The glycine cleavage system H protein, here from Paenibacillaceae, offers a binder an awkward mixture of surfaces. Greasy side chains sit close to a carboxylate, a lysine, a few small polar residues and exposed backbone. A binder has to cover the greasy part without stranding charge on it, and still answer the polar groups around it. Everything said here about structure or binding comes from a model's prediction; none of it has been tested at the bench.

Target sequence: MEIVQEYKYSEGHIWVRIDGNRATIGLTDFAQEEFGIIVFIELPEVGEKLTAGEPLGSMESVKTVTELYAPLSGQVLDINRELGSNPGLINMSPYHKGWILTMALEDPSELDGLWDAARYEQTYAHE
Starting binder sequence: SLRRPLFDMEAYIVRALRRMRREGDPLYGEFARRFERALEEYMRRGGEITREYVEAQIAIYEELVARFGASEKDRIDPEAIRELVDRQ

The predicted pose of the binder on its target:
Amino acid sequence: MEIVQEYKYSEGHIWVRIDGNRATIGLTDFAQEEFGIIVFIELPEVGEKLTAGEPLGSMESVKTVTELYAPLSGQVLDINRELGSNPGLINMSPYHKGWILTMALEDPSELDGLWDAARYEQTYAHE
Amino acid sequence: SLRRPLFDMEAYIVRALRRMRREGDPLYGEFARRFERALEEYMRRGGEITREYVEAQIAIYEELVARFGASEKDRIDPEAIRELVDRQ
């Protein structure tokens, strides 16, 4: 399992990089490997309000469609527009080129509910 | 750029595969394996768009269009894609 030790993680497989009052989010390496090759992704719009634990968008493989859940509440500042025509960036580079969106944090106390890398790995990386 | 028209072709193939699976089309397994094999090689190469990948996807696309047709919105020009990859 590839992991970035400095990031925070949601139970819903979203990694979070905190940069002051902003966050960048994406899908973990574990989740993209379990889900399979992503052929389509639905993203929110810039300016849209996200609510922690509610859907922010969806992704689709040949086999299935699943929702992506917001790890934090706040406003979308930017989206990765390359994903519209190259969603496989999430599979090839989940922590770098495969980033999904940046957002302004509405409630920094929500950071306390996120997992560190060790807890995420312990929960999902089994023998 | 080359990535967008390639994605539109890949999306057509995915929709056709889902139709074939839903309808029990006897050729589903063949087309699914060809599509997945091409994607696996594409991913192994770090997302490099090679002539080999483009030709594999065009072959699948053209066979599926022959079988199911394409709406004007879904129509892709394989020669335009070939020209783009050759200019890389």
């Amino acid at each position: 399992m590839e992991i970035v030790q400095e990031y925070k993680y949601s139970e819903g497989h979203i990694w979070v990089r905190i940069d002051g009052n902003r966050a960048t989010i994406g899908l973990t390496d574990f989740a993209q490997e379990e889900f399979g090759i992503i052929v389509f992704i639905e993203l929110p719009e810039v300016g849209e309000k996200l609510t922690a634990g509610e859907p922010l968008g969806s992704m689709e493989s040949v086999k299935t469609v699943t929702e992506l859940y917001a790890p934090l509440s706040g406003q979308v500042l930017d989206i990765n527009r390359e994903l519209g025509s190259n969603p496989g960036l999430i599979n090839m580079s989940p922590y770098h080129k495969g980033w999904i969106l940046t957002m302004a944090l509405e409630d920094p106390s929500e950071l306390d509910g996120l997992w560190d890398a060790a807890r995420y790995e312990q929960t999902y990386a089994h023998e | 750029s080359l990535r967008r028209p390639l994605f539109d072709m890949e999306a057509y193939i995915v929709r056709a595969l889902r139709r074939m699976r839903r309808e029990g089309d006897p050729l589903y397994g063949e087309f699914a394996r060809r599509f997945e094999r091409a994607l696996e090689e594409y991913m192994r190469r770090g997302g490099e768009i090679t002539r080999e990948y483009v030709e594999a996807q065009i072959a699948i696309y053209e066979e599926l269009v022959a079988r199911f047709g394409a709406s004007e919105k879904d129509r892709i020009d394989p020669e335009a894609i070939r020209e783009l990859v050759d200019r890389q």

The starting binder is a small helical protein that meets the target with its first two helices. On helix 1, binder R3 touches target N86, F7 covers target F40, S85 and P87, V14 rests on target V39, and R18 lies along target E60 and V62 with a salt bridge to E60. On helix 2, binder F35 meets target V62, L39 meets target I37, and M43 reaches target I37 and M92. This is the first current lead.

The first trial combines V14->I, R18->N and Y42->W. The set is worth a look, because it impairs predicted binding to the target. In the current lead, V14 sits on target V39, R18 pairs with target E60, and Y42 only grazes target N86. The model finds no reliable placement for the variant, so its new contacts are unknown. A likely factor is that neutral N18 cannot keep the salt bridge. The lead stands.

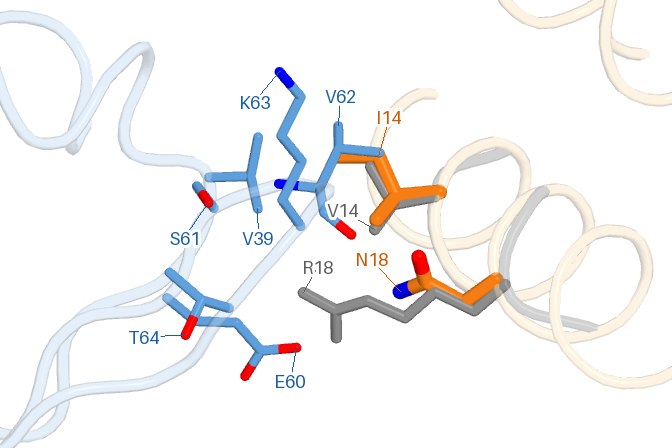
R18->N and V14->I on helix 1 near target V39, E60 and V62, with the old side chains gray, the new ones orange, the target residues blue, and the variant laid onto the earlier pose. Each close-up shows one of several predicted models, with close polar atoms joined by dashes; the text counts only contacts that most of the models share.

The second trial takes R3->S, R4->Q and L39->M. Here is the call for these mutations: predicted binding is down, by a wide margin. R3 had contacted target N86, R4 had brushed target G84 and S85, and L39 had covered target I37. No dependable pose comes back. Methionine is still nonpolar, so L39->M alone is not an obvious culprit; the much shorter S3 probably gives up reach toward N86. The lead stays as it was.

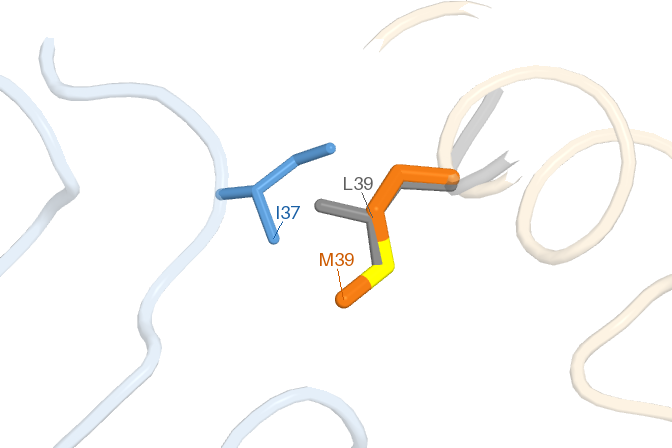
L39->M on helix 2 beside target I37, with the variant laid onto the earlier pose.

The third trial makes R4->E, F7->I and R18->V. With these mutations, the predicted hold of the binder on the target loosens. Before the change, F7 spans target F40, S85 and P87, and R18 holds its salt bridge to target E60. The variant's own contacts cannot be read with confidence. V18 has no charge to offer E60, which plausibly contributes, but the three changes are not separated. None is kept.

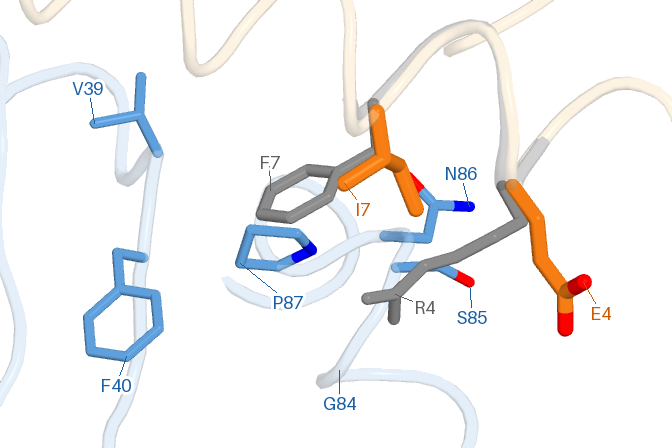
F7->I and R4->E on helix 1 near target F40, G84, S85 and P87, with the variant laid onto the earlier pose.

The fourth trial brings P5->R, Y28->A and F35->L. The set is worth a look, because it improves predicted binding to the target. Positions 5 and 28 have no steady target contact before or after, and L35 still covers target V62, as F35 did. Elsewhere, binder E10 now rests on target V39, R21 hydrogen-bonds to the backbone of target V62, and M43 adds target G88. The contacts do not show which mutation is responsible. All three carry forward into the new current lead.

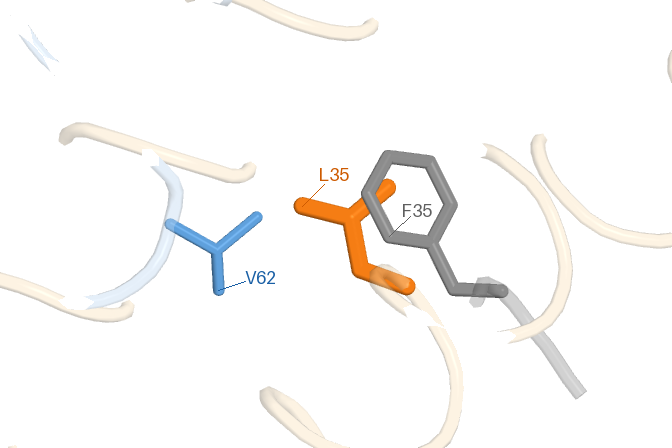
F35->L on helix 2 facing target V62.

The fifth trial tries E36->R, E40->L and G46->Y. Here is the call for the trio: binding is predicted to be down, and far down. In the current lead, E36 touches target V62 and K63 and forms a salt bridge with K63; E40 and G46 merely skim target I37 and M92. No trustworthy pose emerges. R36 would set positive charge against positive K63, a likely source of trouble. The lead is unchanged.

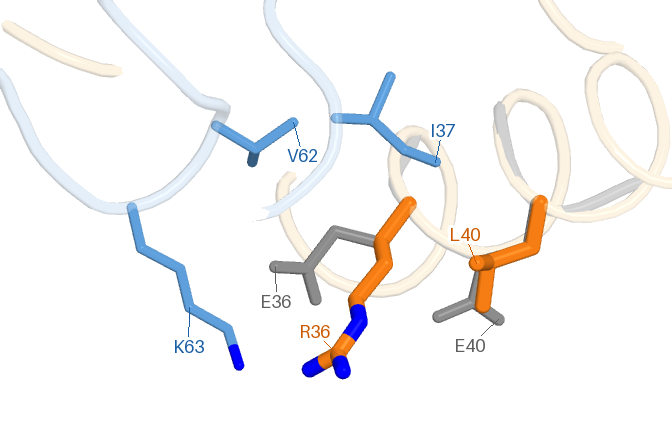
E36->R and E40->L on helix 2 near target I37, V62 and K63, with the variant laid onto the earlier pose.

The sixth trial pairs F7->H and V14->W with L39->F. With these mutations, the predicted hold of the binder loosens severely. F7 had covered target G84, S85 and P87, V14 had met target V39 and E60, and L39 had met target I37. The modelled replacements have no settled contacts. Histidine is smaller and more polar than phenylalanine, while W14 and F39 are bulkier than what they replace; a poorer fit is a reasonable guess. The lead remains.

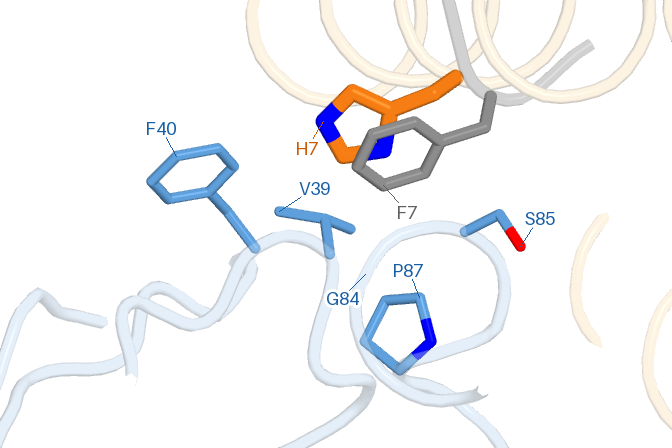
F7->H on helix 1 near target F40, G84, S85 and P87.

The seventh trial applies E10->D, R18->Y and E36->R. The set is worth a look, because it strongly impairs predicted binding to the target. It changes three working contacts: E10 on target V39, R18 in a salt bridge with target E60, and E36 in a salt bridge with target K63. The variant's pose is too uncertain to interpret. Y18 and R36 cannot preserve those two charge pairs, which may explain much of the drop. Nothing is adopted.

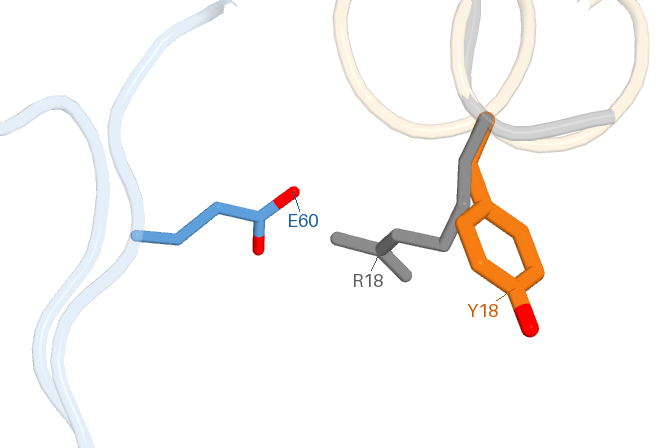
R18->Y on helix 1 opposite target E60, with the variant laid onto the earlier pose.

The eighth trial tests R3->H, R18->K and M43->P. Here is the call for this set: predicted binding is down. Now the binder settles in a different pose. H3 moves from target N86 to V62, K18 trades E60 for a salt bridge with target D29, a hydrogen bond to the backbone of N91 and contact with M92, and P43 loses everything M43 had on I37, G88, N91 and M92. Losing that nonpolar patch probably hurts. The lead is retained.

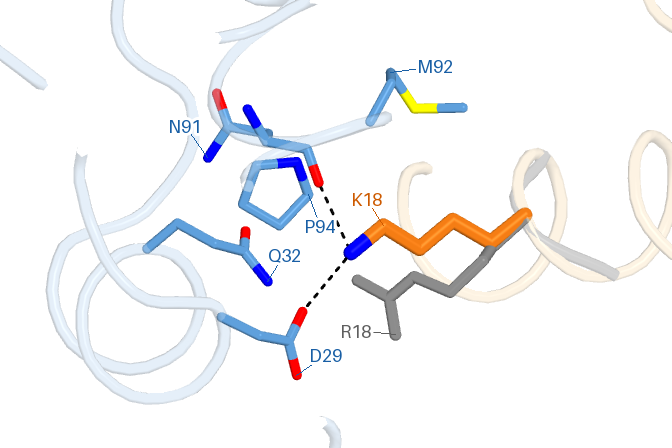
R18->K near target D29, N91 and M92, with the old binder laid onto the new pose.

The ninth trial introduces E10->P, L35->N and L39->E. With these mutations, the predicted hold on the target loosens sharply. The old side chains lie on target V39, V62 and I37 respectively. The new pose is unresolved. N35 and E39 would place polar or charged groups against nonpolar V62 and I37, a probable penalty. The lead does not move.

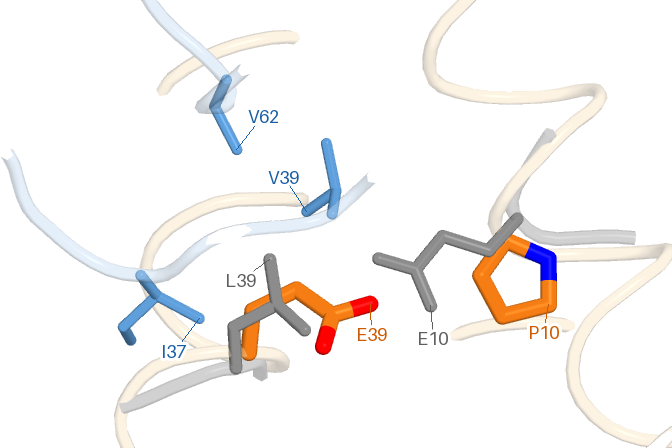
L39->E and E10->P near target I37 and V39, with the variant laid onto the earlier pose.

The tenth trial swaps E10->Q, R21->Q and E40->Q. The trio is worth a look, because it greatly improves predicted binding to the target. Q10 stays on target V39 and Q40 still just grazes I37. Q21 is left with a slight touch on V62 where R21 had a hydrogen bond to its backbone. Meanwhile R18 gains contact with target E60 and hydrogen bonds to the backbone of S61 and V62, and E36 loses its salt bridge with K63. Removing charge beside V39 may help, though the trial cannot isolate it. All three mutations are kept, giving a new current lead.

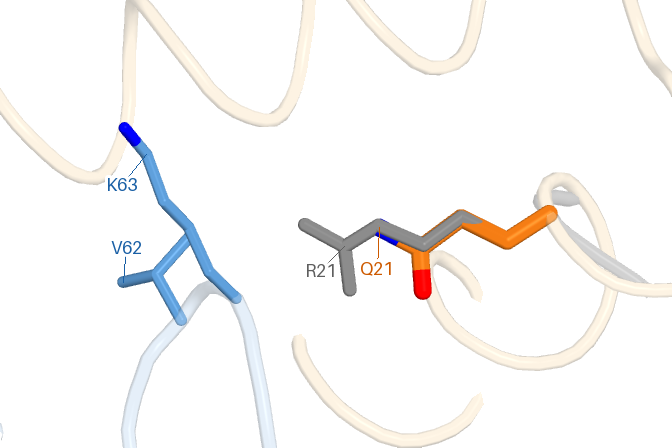
R21->Q on helix 1 near target V62 and K63.

The eleventh trial sets R3->Q, F7->I and L39->P. Here is the call for them: predicted binding is far down. R3 had touched target S85 and N86 and hydrogen-bonded to N86; F7 had covered G84, S85 and P87; L39 had covered I37. In a shifted pose, all three new residues lack steady target contact. Proline tends to disrupt a helix, so P39 is a plausible contributor. None is carried forward.

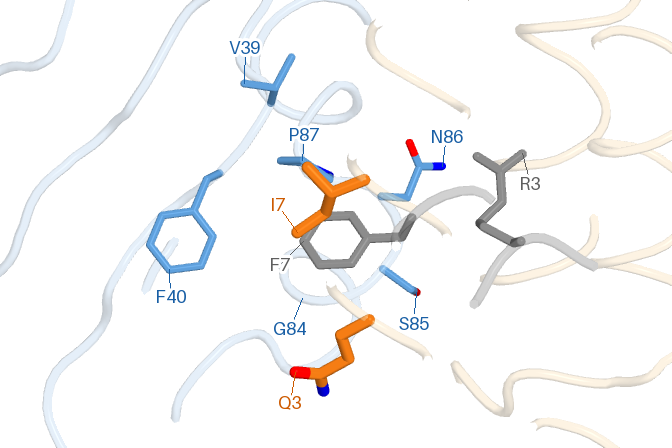
F7->I and R3->Q on helix 1 near target F40, S85, N86 and P87.

The twelfth trial installs R18->I, L35->I and L39->E. With these mutations, the binder's predicted hold loosens dramatically. R18 had supplied the salt bridge to target E60 and hydrogen bonds to the backbone of S61 and V62, while L35 and L39 had covered V62 and I37. The replacement pose is not reliable. I18 can make neither kind of polar contact with its side chain, a likely cost. The lead holds its place.

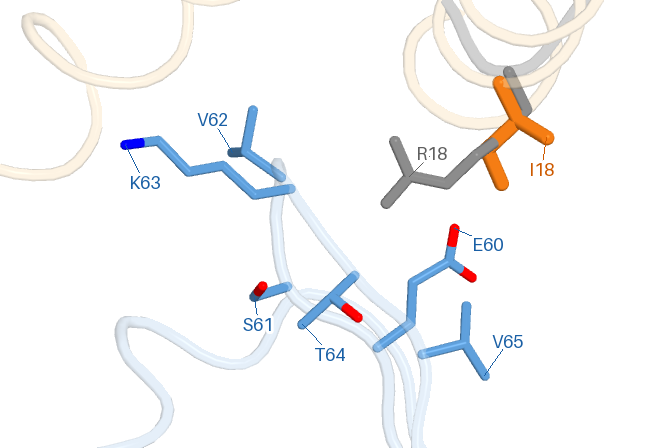
R18->I on helix 1 near target E60, S61 and V62, with the variant laid onto the earlier pose.

The thirteenth trial contains F7->L, M43->R and K73->L. The set is worth a look, because it badly impairs predicted binding to the target. F7 had met target G84, S85 and P87, and M43 had met I37, G88, N91 and M92; K73 had no steady contact. The model cannot place the variant confidently. R43 would bring charge to a largely nonpolar neighborhood, which probably matters. The lead is kept.

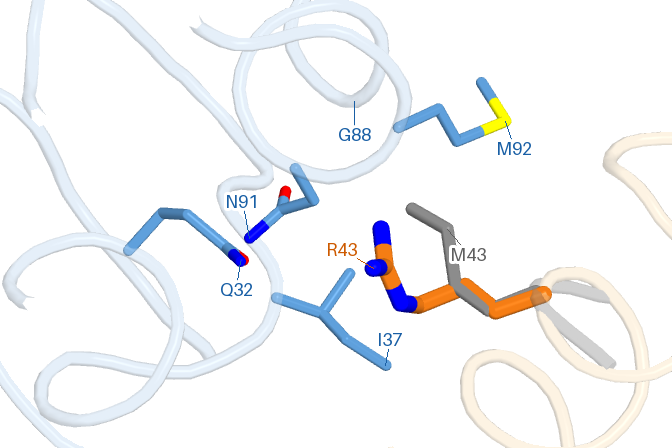
M43->R on helix 2 near target I37, G88, N91 and M92, with the variant laid onto the earlier pose.

The fourteenth trial joins F7->N, R18->T and Q40->D. Here is the call: predicted binding is heavily down. At stake are F7's cover over target G84, S85 and P87, R18's salt bridge and backbone hydrogen bonds around E60, and Q40's faint touch on I37. No firm new contacts can be assigned. N7 is smaller and more polar than phenylalanine, so weaker cover is a fair inference. The lead survives intact.

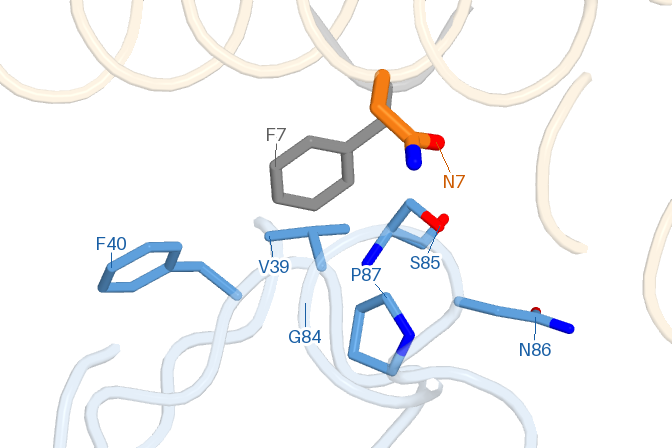
F7->N on helix 1 near target F40, G84, S85 and P87, with the variant laid onto the earlier pose.

The fifteenth trial uses Q10->R, Q40->E and M43->R. With these mutations, the predicted hold loosens by a large amount. Q10 had rested on target V39, Q40 had skimmed I37, and M43 had covered I37, G88, N91 and M92. The resulting pose is unclear. All three mutations add charge, two of them at sites that had touched nonpolar target residues closely, a likely mismatch. The lead is not replaced.

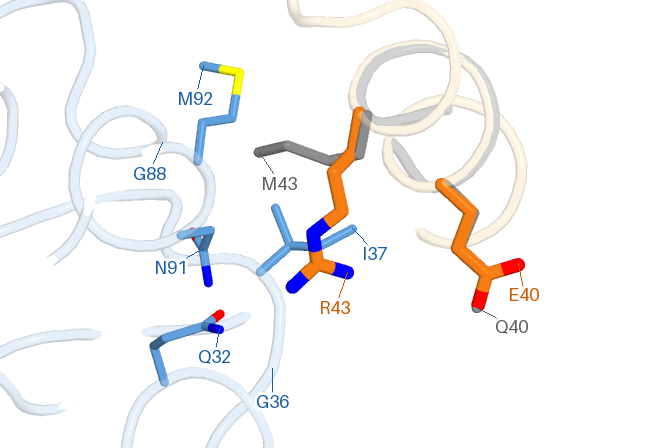
M43->R and Q40->E on helix 2 near target I37, G88, N91 and M92, with the variant laid onto the earlier pose.

The sixteenth trial changes F7->I, L39->A and G46->S. The set is worth a look, because it markedly impairs predicted binding to the target. The binder adopts another pose: I7 leaves target G84, S85 and P87 for G36, V62 and K63, A39 shifts from I37 to V39, and S46 loses G46's light touch on M92. The smaller side chains at 7 and 39 may anchor the original pose less well. The lead stays.

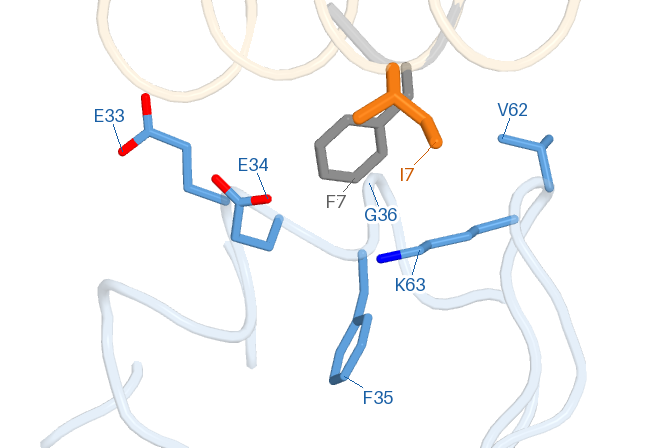
F7->I near target G36, V62 and K63, with the old binder laid onto the new pose.

The seventeenth trial substitutes Q10->R, V14->R and A32->S. Here is the call for the three: predicted binding is far down. Yet the new pose looks busy. R10 and R14 both contact and form salt bridges with target E60, and R14 adds hydrogen bonds to the backbone of S61, V62 and K63. S32 loses A32's faint touch on V62. Both arginines abandon target V39, so lost nonpolar cover may outweigh the added polar contacts. The lead is unchanged.

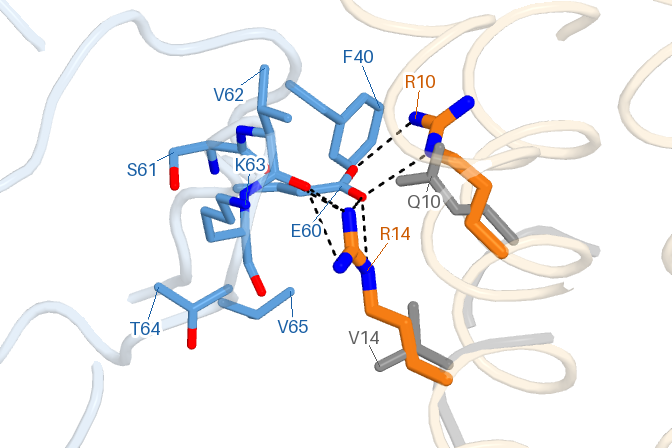
V14->R and Q10->R near target E60, S61, V62 and K63, with the old binder laid onto the new pose.

The best design overall is therefore the lead from the tenth trial. It carries P5->R, Y28->A, F35->L, E10->Q, R21->Q and E40->Q, and its predicted binding is far better than the start's.

Best binder sequence: SLRRRLFDMQAYIVRALRRMQREGDPLAGEFARRLERALQEYMRRGGEITREYVEAQIAIYEELVARFGASEKDRIDPEAIRELVDRQ

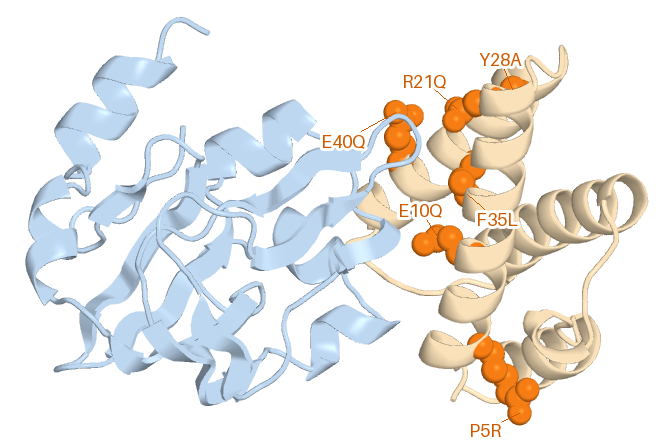
The whole complex, with the target pale blue, the binder pale orange, and the side chains that differ from the start shown as orange spheres.

For the next binder, the predictions favor a nonpolar stripe with a few well-placed polar anchors. Keep F7 over target G84, S85 and P87: isoleucine, leucine, histidine and asparagine all appear only in sets that do worse. Keep V14 on target V39, L39 on I37, and M43 across I37, G88, N91 and M92. Every replacement tried at these sites also falls in a losing set, including nonpolar ones, so greasiness alone may not be enough. At 35, leucine on target V62 is the favored choice so far; asparagine and isoleucine both sit in losing sets.

R18 is the main polar anchor, joining target E60 to the nearby backbone, and no substitute for it, lysine included, appears in an improved design. R3 is worth keeping for target N86. At 10, uncharged glutamine beside V39 belongs to the strongest lead, while aspartate, arginine and proline do not. E36->R is best avoided near target K63, although the salt bridge E36 once made there is evidently not essential.

Avoid putting charge on the nonpolar patch around I37, V39 and M92, and avoid proline in the contacting helices. Above all, do not simply count polar contacts: a pose can gain salt bridges and still be predicted to bind far worse. These lessons carry some doubt, because every trial changes three positions at once and no single mutation is isolated. Testing the six kept mutations one at a time would show which ones matter.